# Substitutions in a nanobody against a Paenibacillus CYTH domain-containing protein

Target, a CYTH domain-containing protein from Paenibacillus (possibly a single domain of it): MAQEIERKWLLEAGELNVPGELKVIREQRIEQTYLAIHEAEELRIRAITDLGSGEVIHTHTFKRGWGIAREEVEYTISEGLYDQMIRLSGTTPLLKVRTTAELDGLHLEIDRYEQLDMTVVEVEFGSMAEAERFEPPAWFGLDISTNRSYSNKKVWQDLNPGR

Starting nanobody: QVQLVESGGGVVQTGDSLMLSCTVSGHTSNISAMGWFRQTPRKQREFVAAIIVSTDLRIYGNSVKGRFTVSRDNAKNMVYLRMNSLKPEDTAVYFCAVVVSREGYTLAAADFDYWGQGTQVTVSS

Modelled complex:
């Protein structure tokens, strides 16, 4: 089981003054469904469509923990297995579009949520020391890395009341 | 095939505001980015601003940051450039341009696939 170390910021107002040196690497549509959530543990599946090529992959992810450092196991699953899990779930997936980009050597994942007015930038780090010393550019907004109200599982739960 | 038509250019005074519009038509479903460039005589086209369509990210050149705002109207296939606090140095022909979907791109002029005819903006003292 690997550790993921990640910080996140809210990009407020939806309109950003991003510097013009941005290099766009890829653009993807992500459909995300949680299968089970219990305490600090979660199971989720995704359908990920590359908007340039149209290719689709499906993944299953287990995560455990709180905060910016969490345990993670993720692997590709077949479309048939994904479809079966979706049918059994009967829930509304979380929908977002991701731009993966580089800016001055920094690798960014920028997610625009389609079902609410929210855009988030994520940065993954190789160590806690790197994460702690990272100073975000001025156009990054509120640090939401440890705010559970902005977690993807909370957003998904809000889309599926009574689950 | 994509067609682009700019409008809204004209003569204004230093400190004025102006809004340019670009109508985008044709096969627009595969557009990844919409942007604005400008050109003065004997200079290369300068990047002004762009929107990444999938995530609505707004990107600005250093010379216009804080003064110009790029936006779009998805329902009308329009992209706009609001220019505030105009200076004589902003005098140029302004071009609307788009990037068609592909793997990886920058906001250099060479990466833009379709261009409008341009509209003149003149800022007098």
């Amino acid at each position: 089981m690997a550790q993921e170390i990640e910080r996140k910021w809210l990009l407020e107002a939806g309109e950003l003054n991003v510097p013009g040196e941005l290099k766009v690497i890829r653009e993807q549509r992500i459909e995300q469904t949680y299968l089970a959530i219990h305490e600090a543990e979660e199971l989720r599946i995704r359908a990920i469509t590359d908007l340039g090529s149209g290719e689709v992959i499906h993944t299953h992810t287990f995560k455990r923990g709180w905060g910016i450092a969490r345990e993670e196991v993720e692997y590709t699953i077949s479309e048939g297995l994904y479809d079966q899990m979706i049918r059994l779930s009967g829930t509304t997936p979380l929908l977002k579009v991701r731009t993966t980009a580089e800016l001055d050597g920094l690798h960014l994942e920028i997610d625009r949520y389609e079902q609410l007015d929210m855009t988030v930038v994520e940065v993954e780090f190789g160590s806690m020391a790197e994460a702690e010393r990272f100073e975000p550019p001025a156009w990054f907004g509120l640090d939401i890395s440890t705010n559970r109200s902005y977690s993807n599982k909370k957003v998904w739960q809000d889309l599926n009341p009574g689950r | 095939q994509v067609q682009l038509v700019e409008s809204g250019g004209g003569v204004v005074q230093t400190g004025d505001s102006l809004m340019l519009s670009c109508t985008v038509s044709g096969h627009t479903s595969n557009i990844s980015a919409m942007g604005w460039f400008r050109q003065t005589p004997r200079k290369q086209r300068e990047f002004v601003a762009a929107i990444i369509v999938s995530t609505d990210l707004r990107i600005y050149g250093n010379s216009v940051k804080g003064r110009f705002t790029v936006s779009r109207d998805n329902a009308k296939n329009m992209v706009y450039l609001r220019m505030n606090s105009l200076k004589p140095e902003d005098t140029a022909v302004y071009f609307c341009a788009v990037v068609v979907s592909r793997e990886g791109y920058t906001l250099a002029a060479a990466d833009f696939d379709y261009w409008g005819q341009g509209t003149q903006v003149t800022v007098s003292s």

Residues are numbered sequentially along each chain, without an antibody numbering scheme. The structures were predicted and each effect was derived by comparing computed interfaces, so nothing was measured.

The site consisted of several target strands and adjoining loops. In the binder's CDR2, Ser54 hydrogen-bonded to target Glu27, Thr55 sat among target Val97, Thr99 and Arg112, and Leu57 lay against target Leu16 and Ile110. Binder Arg58 and framework Tyr60 paired with the target backbone around Val18, while CDR3 residues 104 to 106 ran along target Lys23, Val24 and Ile25.

Each mutant was made from, and compared with, the best design so far, called the reference.

## Asp56Ser, Leu57Arg, Arg58Asn

This mutant was predicted to be a far worse binder and was dropped. It could not be placed reliably on the target. Leu57 had occupied a hydrophobic patch, where a charged arginine may be costly to bury.

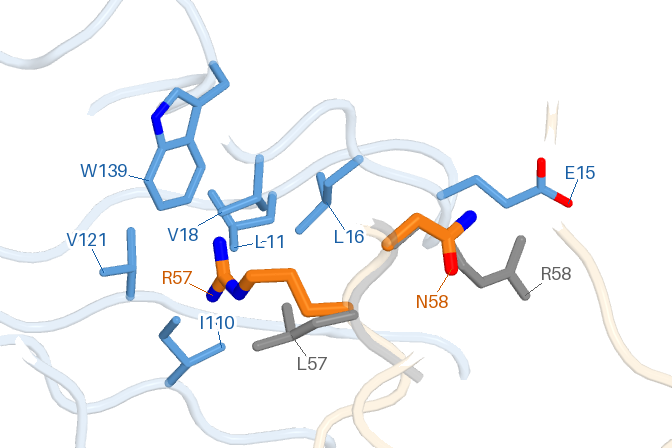
Leu57Arg and Arg58Asn overlaid on the reference pose, with old side chains gray, new ones orange and target residues, including Leu16, Val18 and Ile110, blue. In every panel, a dashed line is a polar contact in that particular model; the discussion ignores those that don't recur across predictions.

## Thr55Asp, Ile59Lys

Predicted binding after these substitutions was greatly reduced, so the reference stood. No trustworthy complex emerged. Both put charge near nonpolar groups, a plausible penalty: Thr55 had touched target Val97, and Ile59 target Val18.

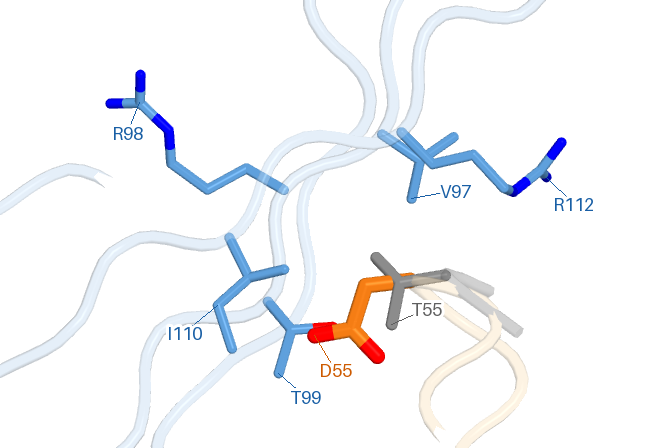
Thr55Asp overlaid on the reference pose beside target Val97, Thr99 and Arg112.

## Ile52Thr, Ile59Met, Tyr105Lys

Compared with the reference, these produced looser predicted binding and were discarded. Met59 reached target Leu16, but binder Ser54 lost its bond to target Glu27. Lys105 kept the backbone pairing with target Val24 without the tyrosine's packing, which may have contributed.

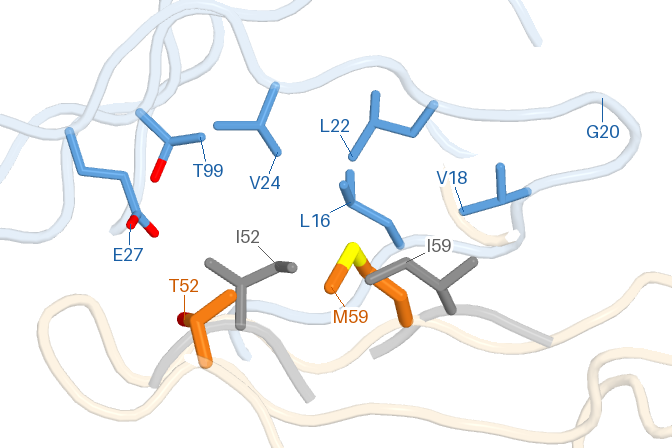
Ile59Met and Ile52Thr with target Leu16, Val18 and Glu27.

## Tyr105Thr, Thr106Val

With this pair, modelled binding suffered, and neither was kept. Val106 retained contact with target Lys23 and added target Glu21, while CDR2 gained some packing. Thr105, however, held target Val24 only through the backbone, again suggesting that the ring mattered.

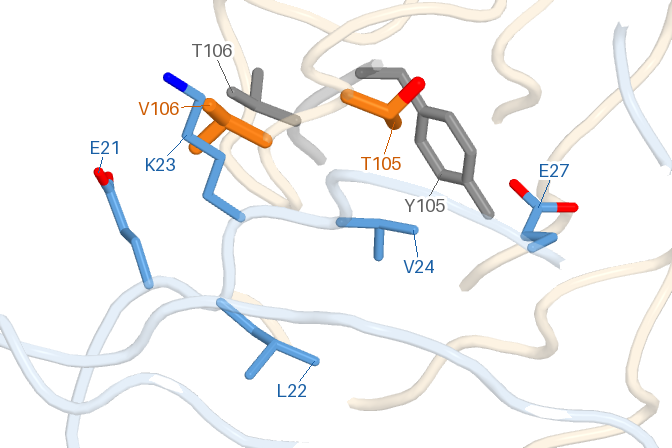
Tyr105Thr and Thr106Val with target Glu21, Lys23 and Val24.

## Arg58Asn, Gly104Phe

This change was predicted to be roughly neutral and was not adopted. The backbone partner of binder position 58 shifted from target Val18 to Leu16. Phe104 replaced glycine's backbone bond with packing against target Lys23 and Ile25, while binder Ile59 left target Val18. Gains and losses may have cancelled.

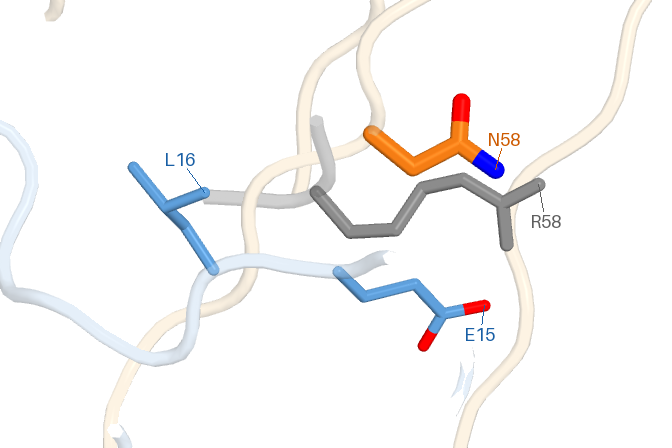
Arg58Asn with target Glu15 and Leu16.

## Ile52Thr, Leu57Tyr

Computed binding after these substitutions fell sharply, leaving the reference in place. The binder's position became uncertain. Ile52 had only grazed the target, so a bulky tyrosine crowding target Leu16 and Ile110 is a plausible, though unisolated, cause.

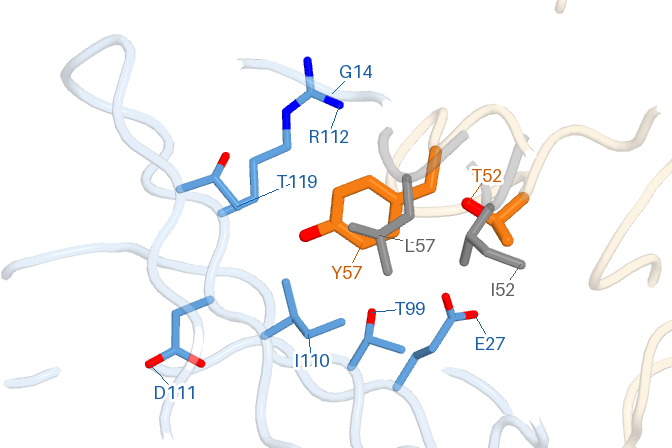
Leu57Tyr and Ile52Thr with target Glu27, Thr99 and Ile110.

## Asp56Trp, Tyr105Leu

This pair produced much looser predicted binding and was rejected. No dependable structure was available to explain why. Tryptophan added bulk where Asp56 had brushed target Gly14 and Arg112, and leucine removed the ring beside target Val24.

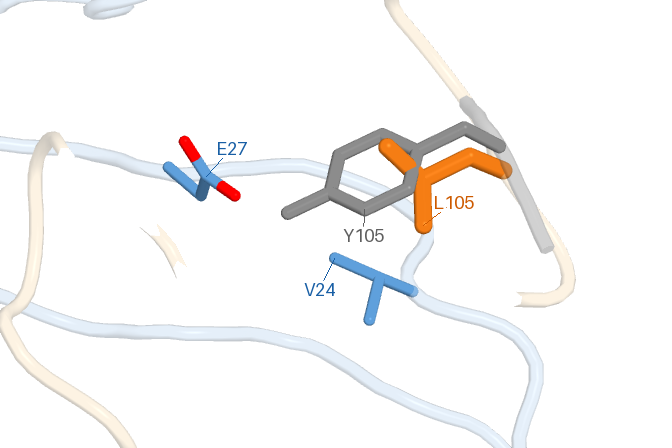
Tyr105Leu with target Val24 and Glu27.

## Thr55Arg, Leu57Phe, Arg58Lys, Leu107Tyr

Here predicted binding suffered badly, and the reference stayed. The mutant had no well-defined placement. Arginine at binder position 55 would bring a long, positive side chain near target Arg112, and phenylalanine might overfill the space Leu57 had used.

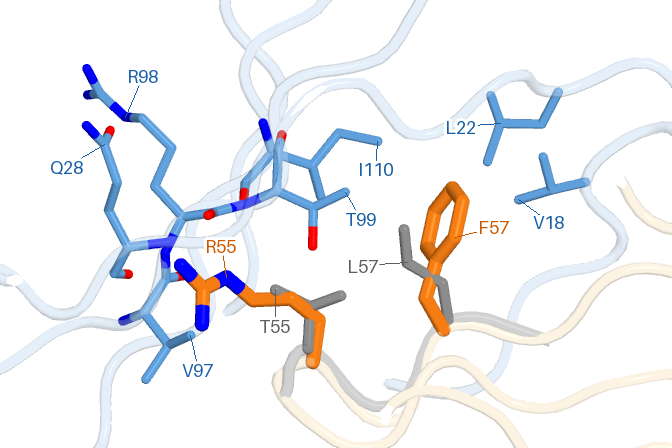
Thr55Arg and Leu57Phe overlaid on the reference pose near target Val97, Thr99 and Ile110.

## Ser54His, Leu57Asp, Leu107His

The prediction was a far worse binder, which was set aside. Its contacts could not be assigned with confidence. Aspartate would be a poor partner for target Leu16 and Ile110, and histidine might not fit where Ser54 had bonded to target Glu27.

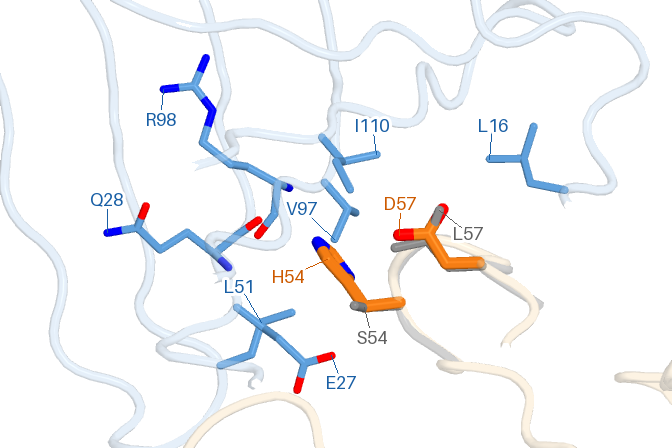
Ser54His and Leu57Asp overlaid on the reference pose near target Leu16, Glu27 and Ile110.

## Asp56Phe, Leu57Pro

Predicted binding after these substitutions was essentially unchanged, and the reference was retained. Phe56 rested against target Arg112, which aspartate had only skimmed. Pro57 preserved leucine's contacts with target Leu16 and Ile110, suggesting that a compact nonpolar ring could serve there.

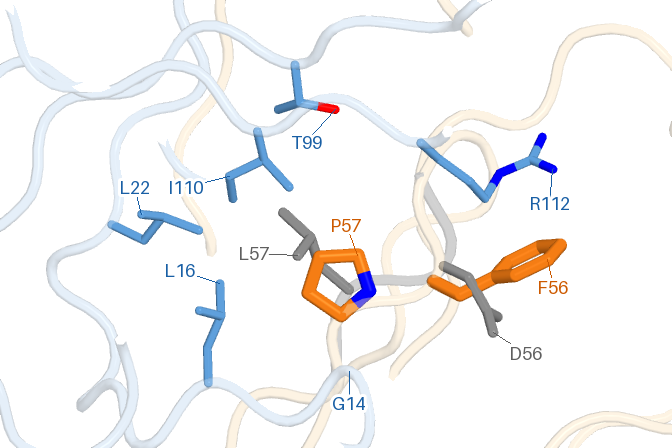
Leu57Pro and Asp56Phe with target Leu16, Ile110 and Arg112.

## Ser32Asn, Thr55Ile, Ser101Asn, Gly104Pro

Together these gave much looser modelled binding and were not carried forward. No reliable arrangement was found. Gly104 had bonded to the backbone of target Ile25, and proline, rigid and lacking an amide hydrogen, may have disrupted that pairing. Isoleucine also removed the hydroxyl at binder position 55.

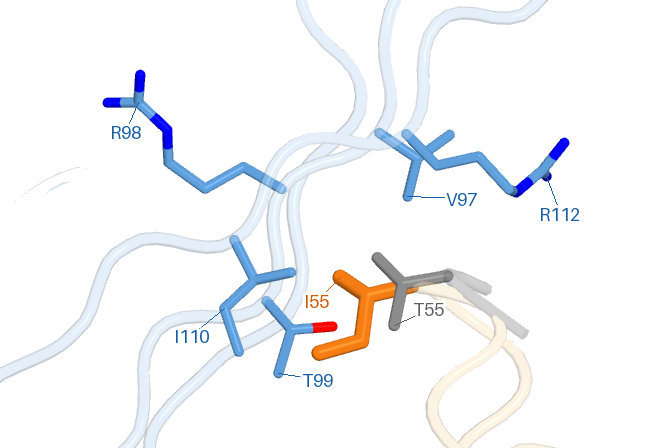
Thr55Ile overlaid on the reference pose among target Val97, Thr99 and Arg112.

## Ser101Asn, Glu103Arg, Gly104Ser

With these CDR3 substitutions, predicted binding improved, and the mutant became the reference. In place of glycine's backbone bond to target Ile25, Ser104 packed against that residue and hydrogen-bonded to the backbone of target Val24. Binder Arg58 gained a backbone bond to target Gly14. Neither Asn101 nor Arg103 touched the target consistently, though indirect contributions remain possible.

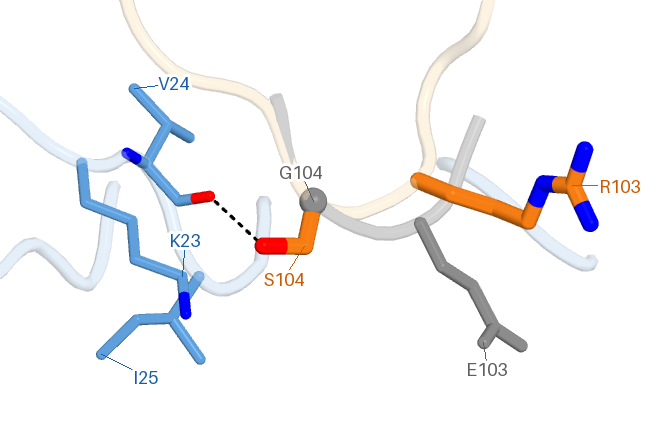
Gly104Ser and Glu103Arg with target Lys23, Val24 and Ile25.

## Leu57Ile, Arg58Phe, Ser104His, Tyr105Ser

This mutant was expected to be a far worse binder and was dropped. It lacked a credible bound structure, perhaps because both contact loops changed at once. In the reference, Leu57 and Arg58 had lain along target Gly14 to Leu16, and Tyr105 had packed against target Val24 and bonded to target Glu27.

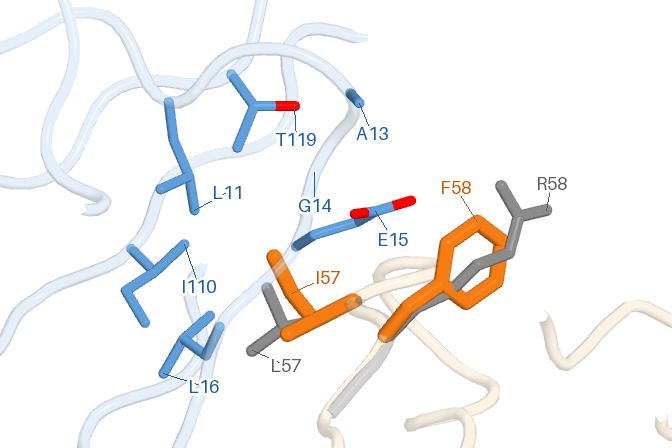
Leu57Ile and Arg58Phe overlaid on the reference pose beside target Gly14, Glu15 and Leu16.

## Ser54Ala, Arg103Gly

Predicted binding after this pair improved, and both entered the reference. Ala54 packed against target Glu27 instead of hydrogen-bonding to it, so that bond appeared dispensable. Gly103 made only glancing contacts, and binder Asn62 lost contact with target Pro19. The contacts do not clearly explain the gain.

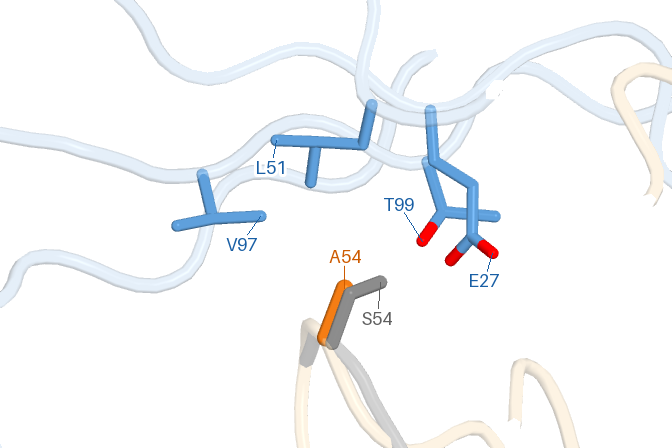
Ser54Ala with target Glu27, Leu51, Val97 and Thr99.

## Arg58Lys, Leu107Asp

Against the new reference, these produced looser predicted binding and were discarded. Lys58 kept the backbone bonds to target Gly14 and Leu16, and Asp107 stayed against target Leu22 while adding a backbone bond. The contacts leave the decline unexplained, although a charge beside leucine may be unfavorable.

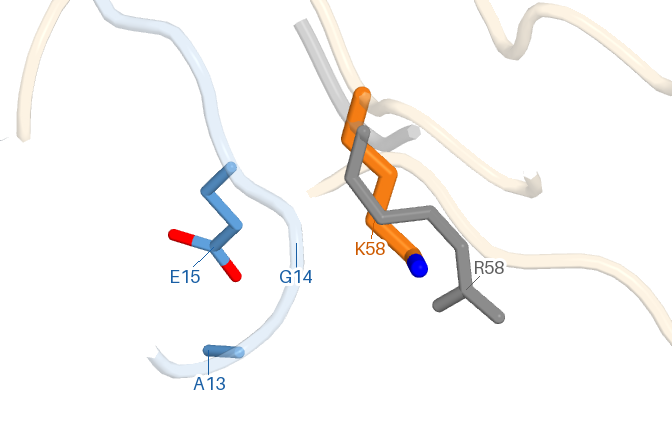
Arg58Lys with target Ala13, Gly14 and Glu15.

## Ser32Gln, Thr55Ile, Gly103Arg, Ala109Pro

Here modelled binding improved, and all four were carried forward. In CDR1, the longer Gln32 hydrogen-bonded to target Glu27, which serine had scarcely reached. Ile55 gave up threonine's hydrogen bond to target Thr99 but packed against target Thr99, Ile110 and Arg112. The restored Arg103 now lay against target Ser53 and formed a salt bridge with target Glu55, while Pro109 made no lasting contact. No single substitution can take the credit.

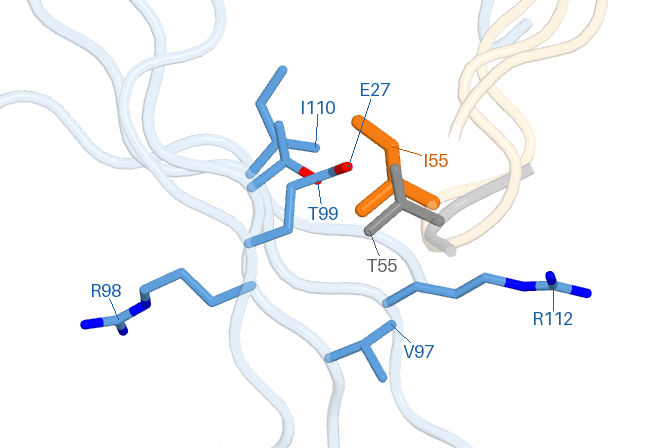
Thr55Ile with target Thr99, Ile110 and Arg112.

## Ile55Ser, Tyr105Leu

This pair was predicted to make a far worse binder and was rejected. Ser55 exchanged packing for hydrogen bonds to target Glu27, Thr99 and Arg112, and Leu105 kept only the backbone pairing with target Val24. The binder also lost its Gln32 hydrogen bond and Arg103 salt bridge. The new polar contacts apparently could not compensate.

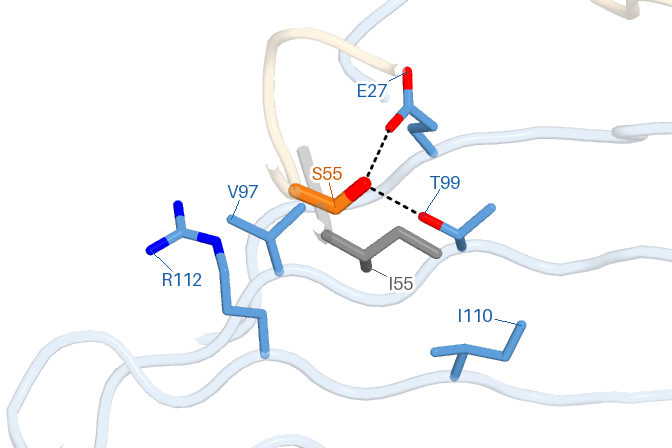
Ile55Ser with target Glu27, Thr99 and Arg112.

## Ile55Thr, Arg103Val

Computed binding after these substitutions was about the same, so the reference stood. Thr55 regained its bond to target Thr99 and remained well packed, while Val103 lost the salt bridge to target Glu55. Either the effects offset each other or neither mattered much.

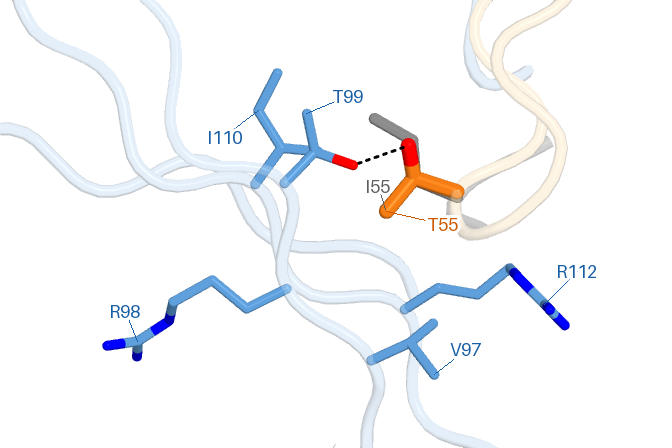
Ile55Thr with target Val97, Thr99, Ile110 and Arg112.

## The resulting design

The best design came from the Ser32Gln, Thr55Ile, Gly103Arg, Ala109Pro mutant and was predicted to bind far better than the starting nanobody. Relative to the start, it carried Ser32Gln, Ser54Ala, Thr55Ile, Ser101Asn, Glu103Arg, Gly104Ser and Ala109Pro.

Its sequence: QVQLVESGGGVVQTGDSLMLSCTVSGHTSNIQAMGWFRQTPRKQREFVAAIIVAIDLRIYGNSVKGRFTVSRDNAKNMVYLRMNSLKPEDTAVYFCAVVVNRRSYTLAPADFDYWGQGTQVTVSS

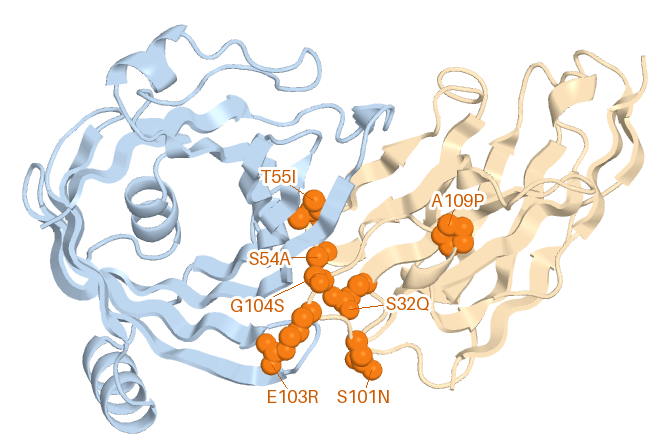
The whole final complex, with the target pale blue, the binder pale orange and side chains that differ from the start as orange spheres.

## What this target wants from a binder

Every mutant combined substitutions, so preferences at single positions are inferences. The predictions favor backbone pairing in two places: binder Arg58 and Tyr60 along target Gly14 to Val18, and binder Tyr105 with target Val24. Tyrosine also supplies ring packing and a bond to target Glu27, and every mutant replacing it fared worse.

In CDR2, they favor a small residue such as alanine at 54, isoleucine or threonine at 55 against target Thr99 and Arg112, and leucine at 57 against target Leu16. Proline was tolerated at 57, whereas the mutant carrying isoleucine there fared badly. Elsewhere in the binder, serine at 104 and glutamine at 32 accompanied gains, while the Arg103 salt bridge appeared optional.

The predictions argue against charge at binder positions 55 and 57, serine at 55, aromatic rings at 57 and proline at 104. More generally, they favor keeping nonpolar packing intact, since added hydrogen bonds did not reliably make up for its loss.